# A nanobody against the metal-binding and dimerisation domain of an iron-dependent repressor

The starting design is a nanobody that lays its three CDR loops across a largely helical surface of its target, a bacterial protein containing the metal-binding and dimerisation domain of an iron-dependent repressor.

Target: MSNEVWKEFAAHEVTHSVAHYLTTIQELRQVKGYAILKDVADGLQVTKGSVSVQIKNLKERGLVTEIDRHHLCLTEDGEKVAMQVVYNREVVTTFFHKVLGLDPESAEIDACKIEHLLSHEASEKLLGLVQLLSQDEPVVASFLKKFNSFKVTCPEHENCDVCEDVCLEGQ

Starting nanobody: QVQLQESGGGLVQPGGSLRLSCAASGDISRAFFSGWYRQSPGKQRELVATIDKLVGTTHVYSVKGRFTISRENAKNAWYLQMNSLKPEDTGVYYCHAYFSFGRHSWGQGTQVTVSS

This is the structural model for those sequences.
């Protein structure tokens, strides 16, 4: 089981950087009709040199290609990765905002940090939970009432490494 | 940047109805969250209703059963149908949309006054 989990993780690894490059190219093409290296650099707030290096890597991996001299495109595989990352971002953003109550900007920022780490199955199940919690049913209302009034406790407050600087209890 | 403009506000008697419209200057199909807020005299702006990409129409906060939000992507617009209006519904109504990467759009507001 643990060996299988490790193999699956390694086989599907998409770094934070890769995720942002692919989704930035996708968005630029959707909004402007084209994506060039300068626009990607501006969008990610990195140097053109850094973009050039990463684009070369993404081309070698079969995720990005160029058309019409210097216009960037996603390959079929690149589109699949970008769509999964966008799906994860949207699901997690919605959970953080609608269920946890974070403002939309904070929700999206936190979602962007983990969007590349979620399996499709985890994101799909999370979406199901969010949709269920959006239903107008008595059991949902009762749950949300308890959830929103639930006070976080520290079971081992004398040895709590998590809240060493700020204790969640008794403050 | 997408601009939002509300219309349809006005003076109405208790029990009456109004339909607010939010017109967008651009493509709203990419809006992540969208909805209506209101600000009553002397109070903070509060959520009224949302219509979101992944969960659709959610509960109309504090106005359940009387207000209905809807959206027409082809017209770049969304609406708030307000029925059985009460004096407590008086306030300035704002439409709002959140687009990816921290981009918010707010309308300038439309006055709704419910008075006999």
């Amino acid at each position: 089981m643990s060996n299988e989990v490790w193999k699956e993780f390694a086989a599907h690894e998409v770094t934070h950087s890769v995720a942002h490059y692919l989704t930035t190219i996708q968005e630029l093409r959707q909004v402007k009709g084209y994506a060039i290296l300068k626009d990607v650099a501006d969008g990610l707030q990195v140097t053109k040199g850094s973009v050039s290096v990463q684009i070369k890597n993404l081309k070698e991996r079969g995720l990005v290609t160029e058309i019409d001299r210097h216009h960037l495109c996603l390959t079929e595989d690149g589109e699949k990765v970008a769509m999964q990352v966008v799906y994860n971002r949207e699901v997690v953003t919605t959970f953080f905002h609608k269920v946890l109550g974070l403002d939309p900007e904070s929700a999206e920022i936190d979602a962007c940090k983990i969007e590349h780490l979620l399996s499709h199955e985890a994101s799909e199940k999370l979406l199901g939970l969010v949709q269920l919690l959006s239903q107008d049913e008595p059991v949902v209302a009762s749950f949300l009432k308890k959830f929103n009034s639930f006070k976080v406790t520290c079971p081992e407050h004398e040895n709590c490494d998590v809240c060493e600087d700020v204790c969640l209890e008794g403050q | 940047q997408v601009q939002l403009q509300e219309s349809g506000g006005g003076l109405v008697q208790p029990g009456g109805s109004l339909r607010l419209s939010c017109a967008a200057s651009g493509d709203i199909s990419r809006a992540f969250f969208s909805g209506w807020y209101r600000q009553s005299p002397g109070k903070q702006r509060e959520l009224v209703a949302t219509i979101d990409k992944l969960v659709g129409t959610t509960h109309v906060y504090s106005v359940k059963g009387r207000f209905t939000i809807s959206r027409e992507n082809a017209k770049n617009a969304w609406y708030l149908q307000m029925n059985s209006l009460k004096p407590e519904d008086t306030g300035v109504y704002y439409c709002h949309a959140y687009f990816s990467f921290g981009r918010h759009s707010w309308g300038q507001g439309t006055q709704v006054t419910v008075s006999s």

Numbering is sequential along each chain, not by an antibody scheme. Every structure and binding outcome here is computed rather than measured.

In CDR1, F32 rests on the target's E90 and T93, while F33 lies against its T93, T94, H97, K98 and P104. In CDR2, T50 and D52 engage target K98, K53 pairs with target E90, and L54 and V55 cover a stretch running from the target's V91 and L127 to S134. CDR3 brings Y98 to the target's P104, E105 and E108, and F101 to its E27. Framework K64 reaches target D136.

Each candidate is compared with the parent sequence, the best design at that point.

## V55→H/S100→R

Predicted binding after V55→H/S100→R deteriorates sharply. In the parent, V55 lies against the target's Q131 and S134, and CDR3's S100 only grazes its E108. Both replacements are bulkier and may crowd the interface, but the variant has no reliable pose in which to check.

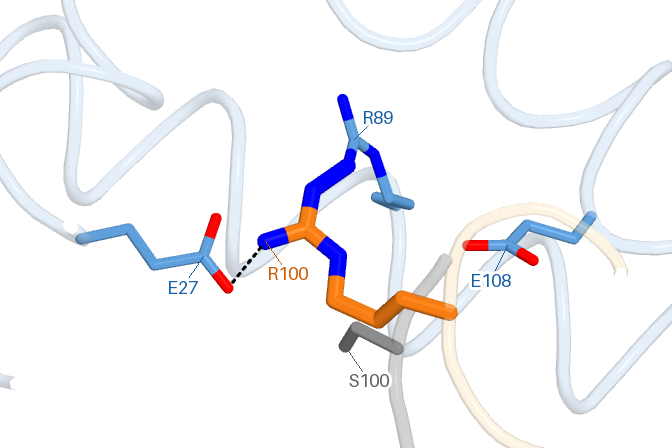
S100→R near target E27, R89 and E108, with the old side chain gray, the new one orange and target residues blue. The close-ups each come from a single predicted structure, whose polar contacts are dashed; the discussion ignores those that don't recur across predictions.

## L54→T/S100→R

With L54→T/S100→R, computed binding comes out far weaker than for the parent sequence, and placement is again uncertain. L54 normally touches the target's E90, V91 and L127, and its backbone hydrogen-bonds to Q131. Threonine offers less hydrophobic surface, though the recurring arginine could equally be responsible.

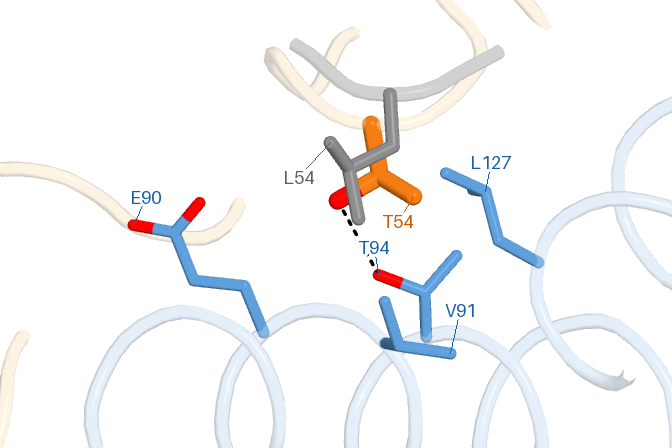
L54→T beside target E90, V91, T94 and L127.

## D52→E/S100→G

The modelled interaction with the D52→E/S100→G variant suffers badly, leaving no dependable pose. Glutamate keeps the charge that D52 offers target K98, but its extra methylene may misplace the carboxylate. Glycine could also loosen CDR3.

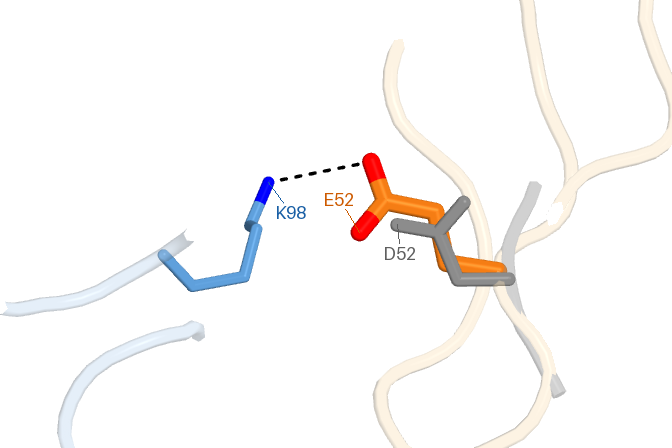
D52→E beside target K98.

## T50→Y/F101→S

With T50→Y/F101→S, the binder is predicted to hold the target much less firmly. A large ring replaces the threonine that hydrogen-bonds to target K98, while serine removes the ring lying against target E27. Either could matter, and the binding mode is too uncertain to say which.

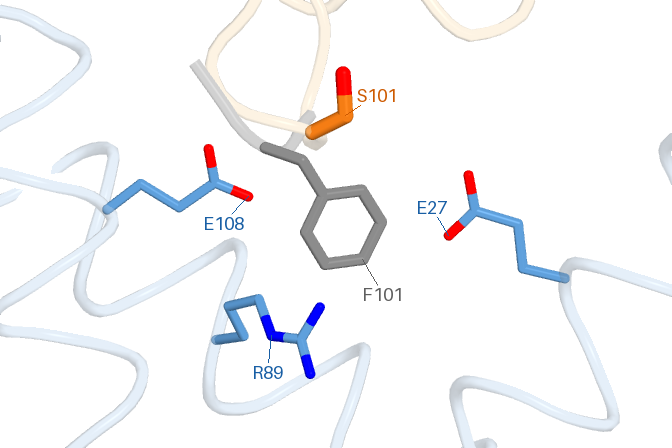
F101→S near target E27, R89 and E108, with the variant laid onto the earlier design's pose.

## K53→L/Y98→S

Computed binding after K53→L/Y98→S falls steeply, with no convincing placement. Leucine cannot reproduce K53's salt bridge to target E90. Serine is probably too short to cover the target's P104 and E105 or reach its E108 as Y98 does.

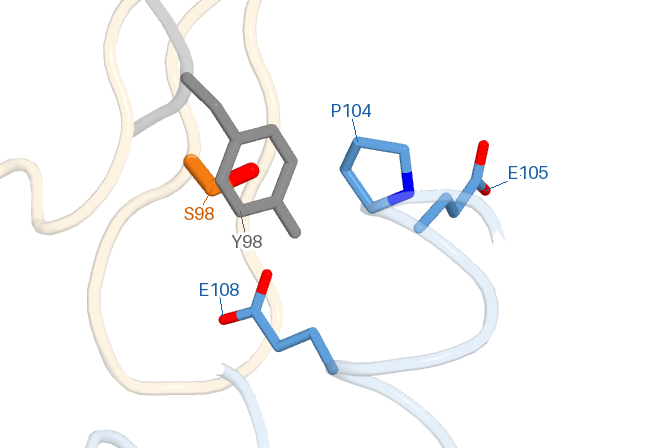
Y98→S beside target P104, E105 and E108.

## F32→S/L54→V

With F32→S/L54→V, predicted binding is far below the parent's, and the pose is unresolved. Both substitutions trim hydrophobic side chains that meet around target E90, so lost packing is a plausible cause. The starting design remains the parent.

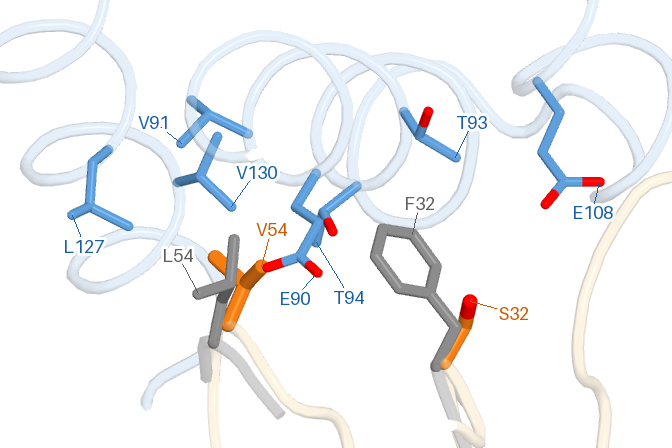
F32→S/L54→V among target E90, V91, T93, T94, E108, L127 and V130.

## K53→R/F101→R

The predicted interaction with the K53→R/F101→R variant benefits. R53 preserves the salt bridge to target E90. R101 replaces a ring against target E27 with a salt bridge to it, and keeps the backbone hydrogen bond to target E108. A cation seems the more natural partner for that glutamate, although the two arginines cannot be credited separately. Both carry forward into the new parent sequence.

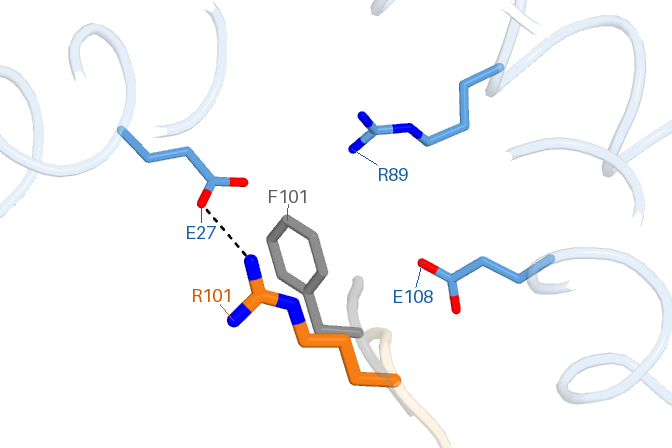
F101→R near target E27, R89 and E108.

## D52→S/S100→T

With D52→S/S100→T, the binder is expected to grip the target far less firmly. S52 merely brushes the target's T94 and K98, and the salt bridge is gone. T100 gains a hydrogen bond to target E108, and the binder's T50 and Y61 make new contacts with target K98. These apparently cannot replace the charge pair.

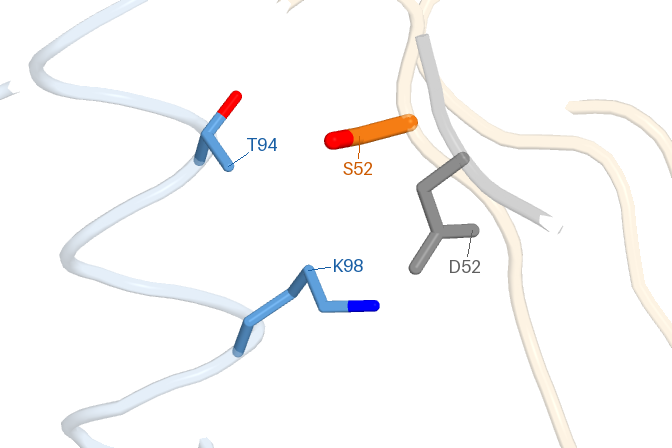
D52→S beside target T94 and K98.

## F32→R/R101→K

Modelled binding after F32→R/R101→K deteriorates. R32 looks well connected, with a salt bridge to target E90 and hydrogen bonds to that residue's backbone and to T94, but it gives up the ring's packing against target T93. K101 keeps the backbone bond to target E108 and loses the bridge to E27. Positive charge alone may therefore be insufficient at 101.

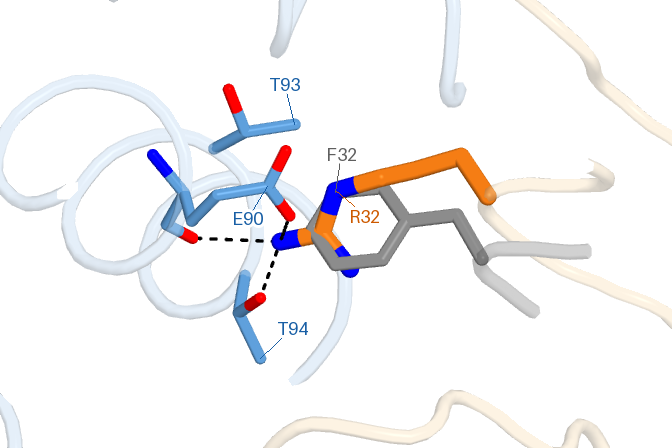
F32→R beside target E90, T93 and T94.

## F32→L/R53→T

With F32→L/R53→T, predicted binding comes out weaker than for the parent sequence. L32 only skims the target's E90 and E108, and T53 makes no lasting contact. Target E90 thus loses both its aromatic cover and its salt bridge, either of which could explain the decline.

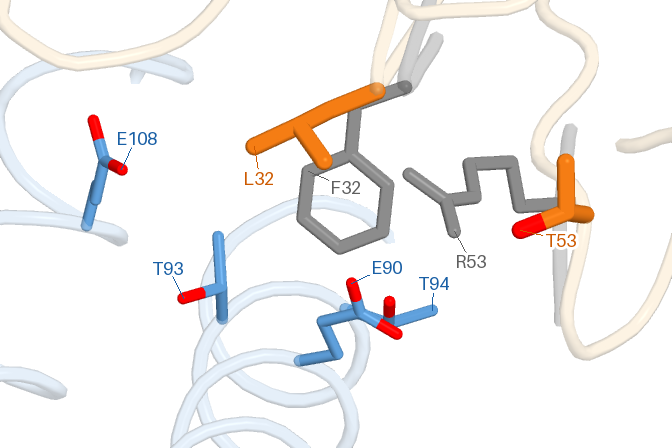
F32→L/R53→T near target E90, T93, T94 and E108.

## L54→I/Y98→W

The computed interaction with the L54→I/Y98→W variant suffers heavily. I54 keeps leucine's contacts and adds target T94. W98 still hydrogen-bonds to target E108, while trading E105 for T93 and H97. The binder's F33, however, loses its packing against target T93 and P104, both now touched by the indole. Tryptophan may be displacing its neighbour, though isoleucine's branching could also cost something.

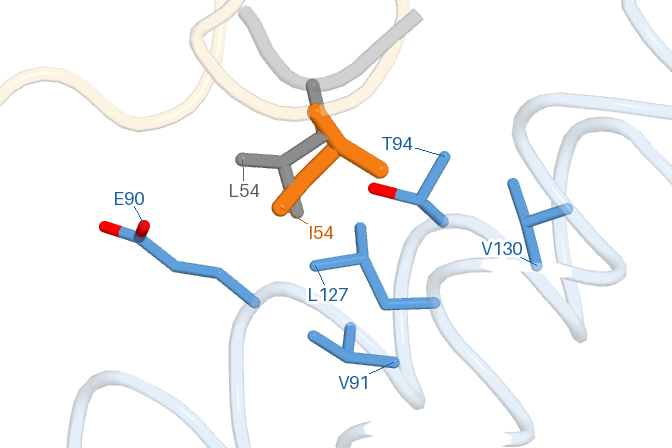
L54→I among target E90, V91, T94, L127 and V130.

## T50→G/V55→T

With T50→G/V55→T, the binder is predicted to hold on much more weakly, and no trustworthy pose emerges. Glycine removes the hydroxyl that bonds to target K98. Threonine matches valine's shape but puts a polar group against the target's V130, Q131 and S134, where a methyl may be preferable.

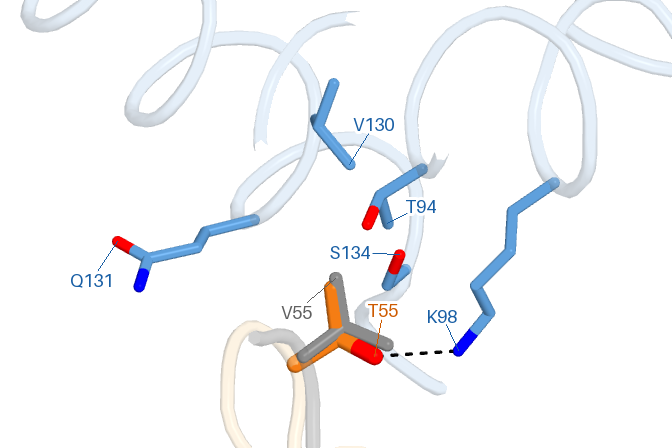
V55→T near target T94, K98, V130, Q131 and S134.

## T58→S/S100→T

Predicted binding after T58→S/S100→T improves. CDR2's T58 only grazes the target's S134 and D136, whereas S58 hydrogen-bonds to the backbone of S134, perhaps because losing the methyl frees the hydroxyl to turn. T100, like serine, hardly meets target E108. Elsewhere, R53 gains packing against target E90, and Y98 loses packing against target E108 while keeping its hydrogen bond.

The contacts point toward S58, but neither substitution is tested alone, and both join the parent sequence. T100's presence here also suggests that D52→S drove the earlier loss with D52→S/S100→T.

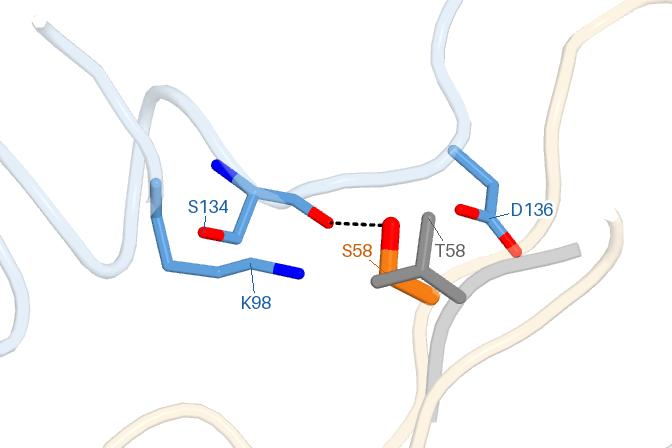
T58→S near target K98, S134 and D136.

## F32→L/D52→S

With F32→L/D52→S, modelled binding comes out far weaker than for the new parent. This time L32 retains the contacts with the target's E90 and T93, but S52 again forfeits the salt bridge to its K98. Further along CDR2, S58 and H59 lose hydrogen bonds to target S134 and D136 respectively, suggesting that D52 helps seat the loop.

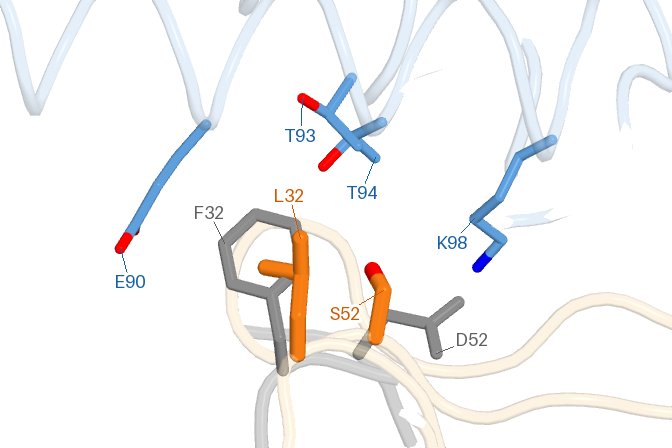
F32→L/D52→S near target E90, T93, T94 and K98.

## D52→S/T57→P

The expected interaction with the D52→S/T57→P variant suffers greatly. The bridge to target K98 disappears once more, and P57, like threonine, makes only glancing contact. The binder's G56 gains a backbone bond to target K98, but S58 and H59 let go of the target's S134 and D136. All the D52→S variants fare poorly with different partners, which implicates the missing aspartate.

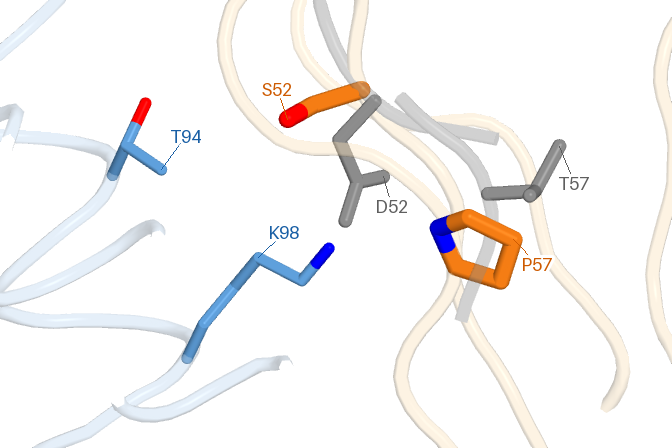
D52→S/T57→P with target T94 and K98.

## T57→P/Y98→F

With T57→P/Y98→F, the binder is computed to hold the target far less firmly. F98 still covers the target's P104 and E105 but lacks the hydroxyl for E108, which bonds to the binder's T100 instead. P57 has no persistent contact, and the S58 and H59 hydrogen bonds vanish even with D52 intact. Proline may distort CDR2, so the missing hydroxyl cannot take all the blame.

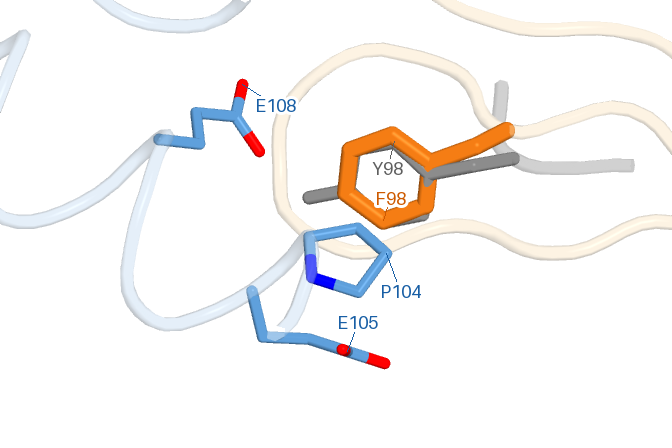
Y98→F beside target P104, E105 and E108.

## The final design

The best design carries K53→R/T58→S/S100→T/F101→R. Its predicted binding is far better than the starting design's, and its interface is modelled with moderate confidence.

Final nanobody: QVQLQESGGGLVQPGGSLRLSCAASGDISRAFFSGWYRQSPGKQRELVATIDRLVGTSHVYSVKGRFTISRENAKNAWYLQMNSLKPEDTGVYYCHAYFTRGRHSWGQGTQVTVSS

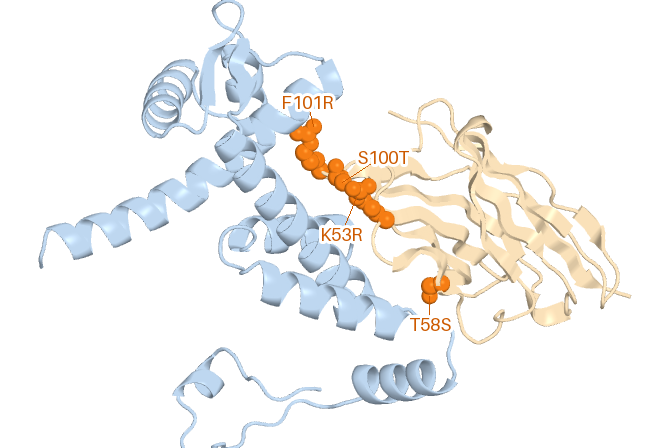
The final complex, with the target pale blue, the binder pale orange and side chains that differ from the start as orange spheres.

## What this target wants

The predictions favor matched charges around a nonpolar centre, although paired substitutions make each preference an inference. The best-supported is aspartate at binder position 52, facing target K98 with T50 hydrogen-bonding alongside. Arginines at 53 and 101 suit the target's E90 and E27.

For packing, the models favor F32 against target E90 and T93, L54 against V91 and L127, and V55 against V130, Q131 and S134. F33, never varied, covers the target's T93, T94, H97 and P104. Tyrosine at 98 appears to combine a fitting ring for target P104 with a hydroxyl for E108. At the edge, S58 bonds to the backbone of target S134, while H59 and K64 engage its D136. Position 100 accommodates serine or threonine.

The predictions argue against lengthening or neutralising D52, shortening the cations at 53 and 101, β-branching at 54, polar residues at 55, proline at 57, arginine or glycine at 100, and the replacements tried for F32, T50 and Y98. Extra contacts alone are a poor guide, since several candidates gain them while predicted binding falls.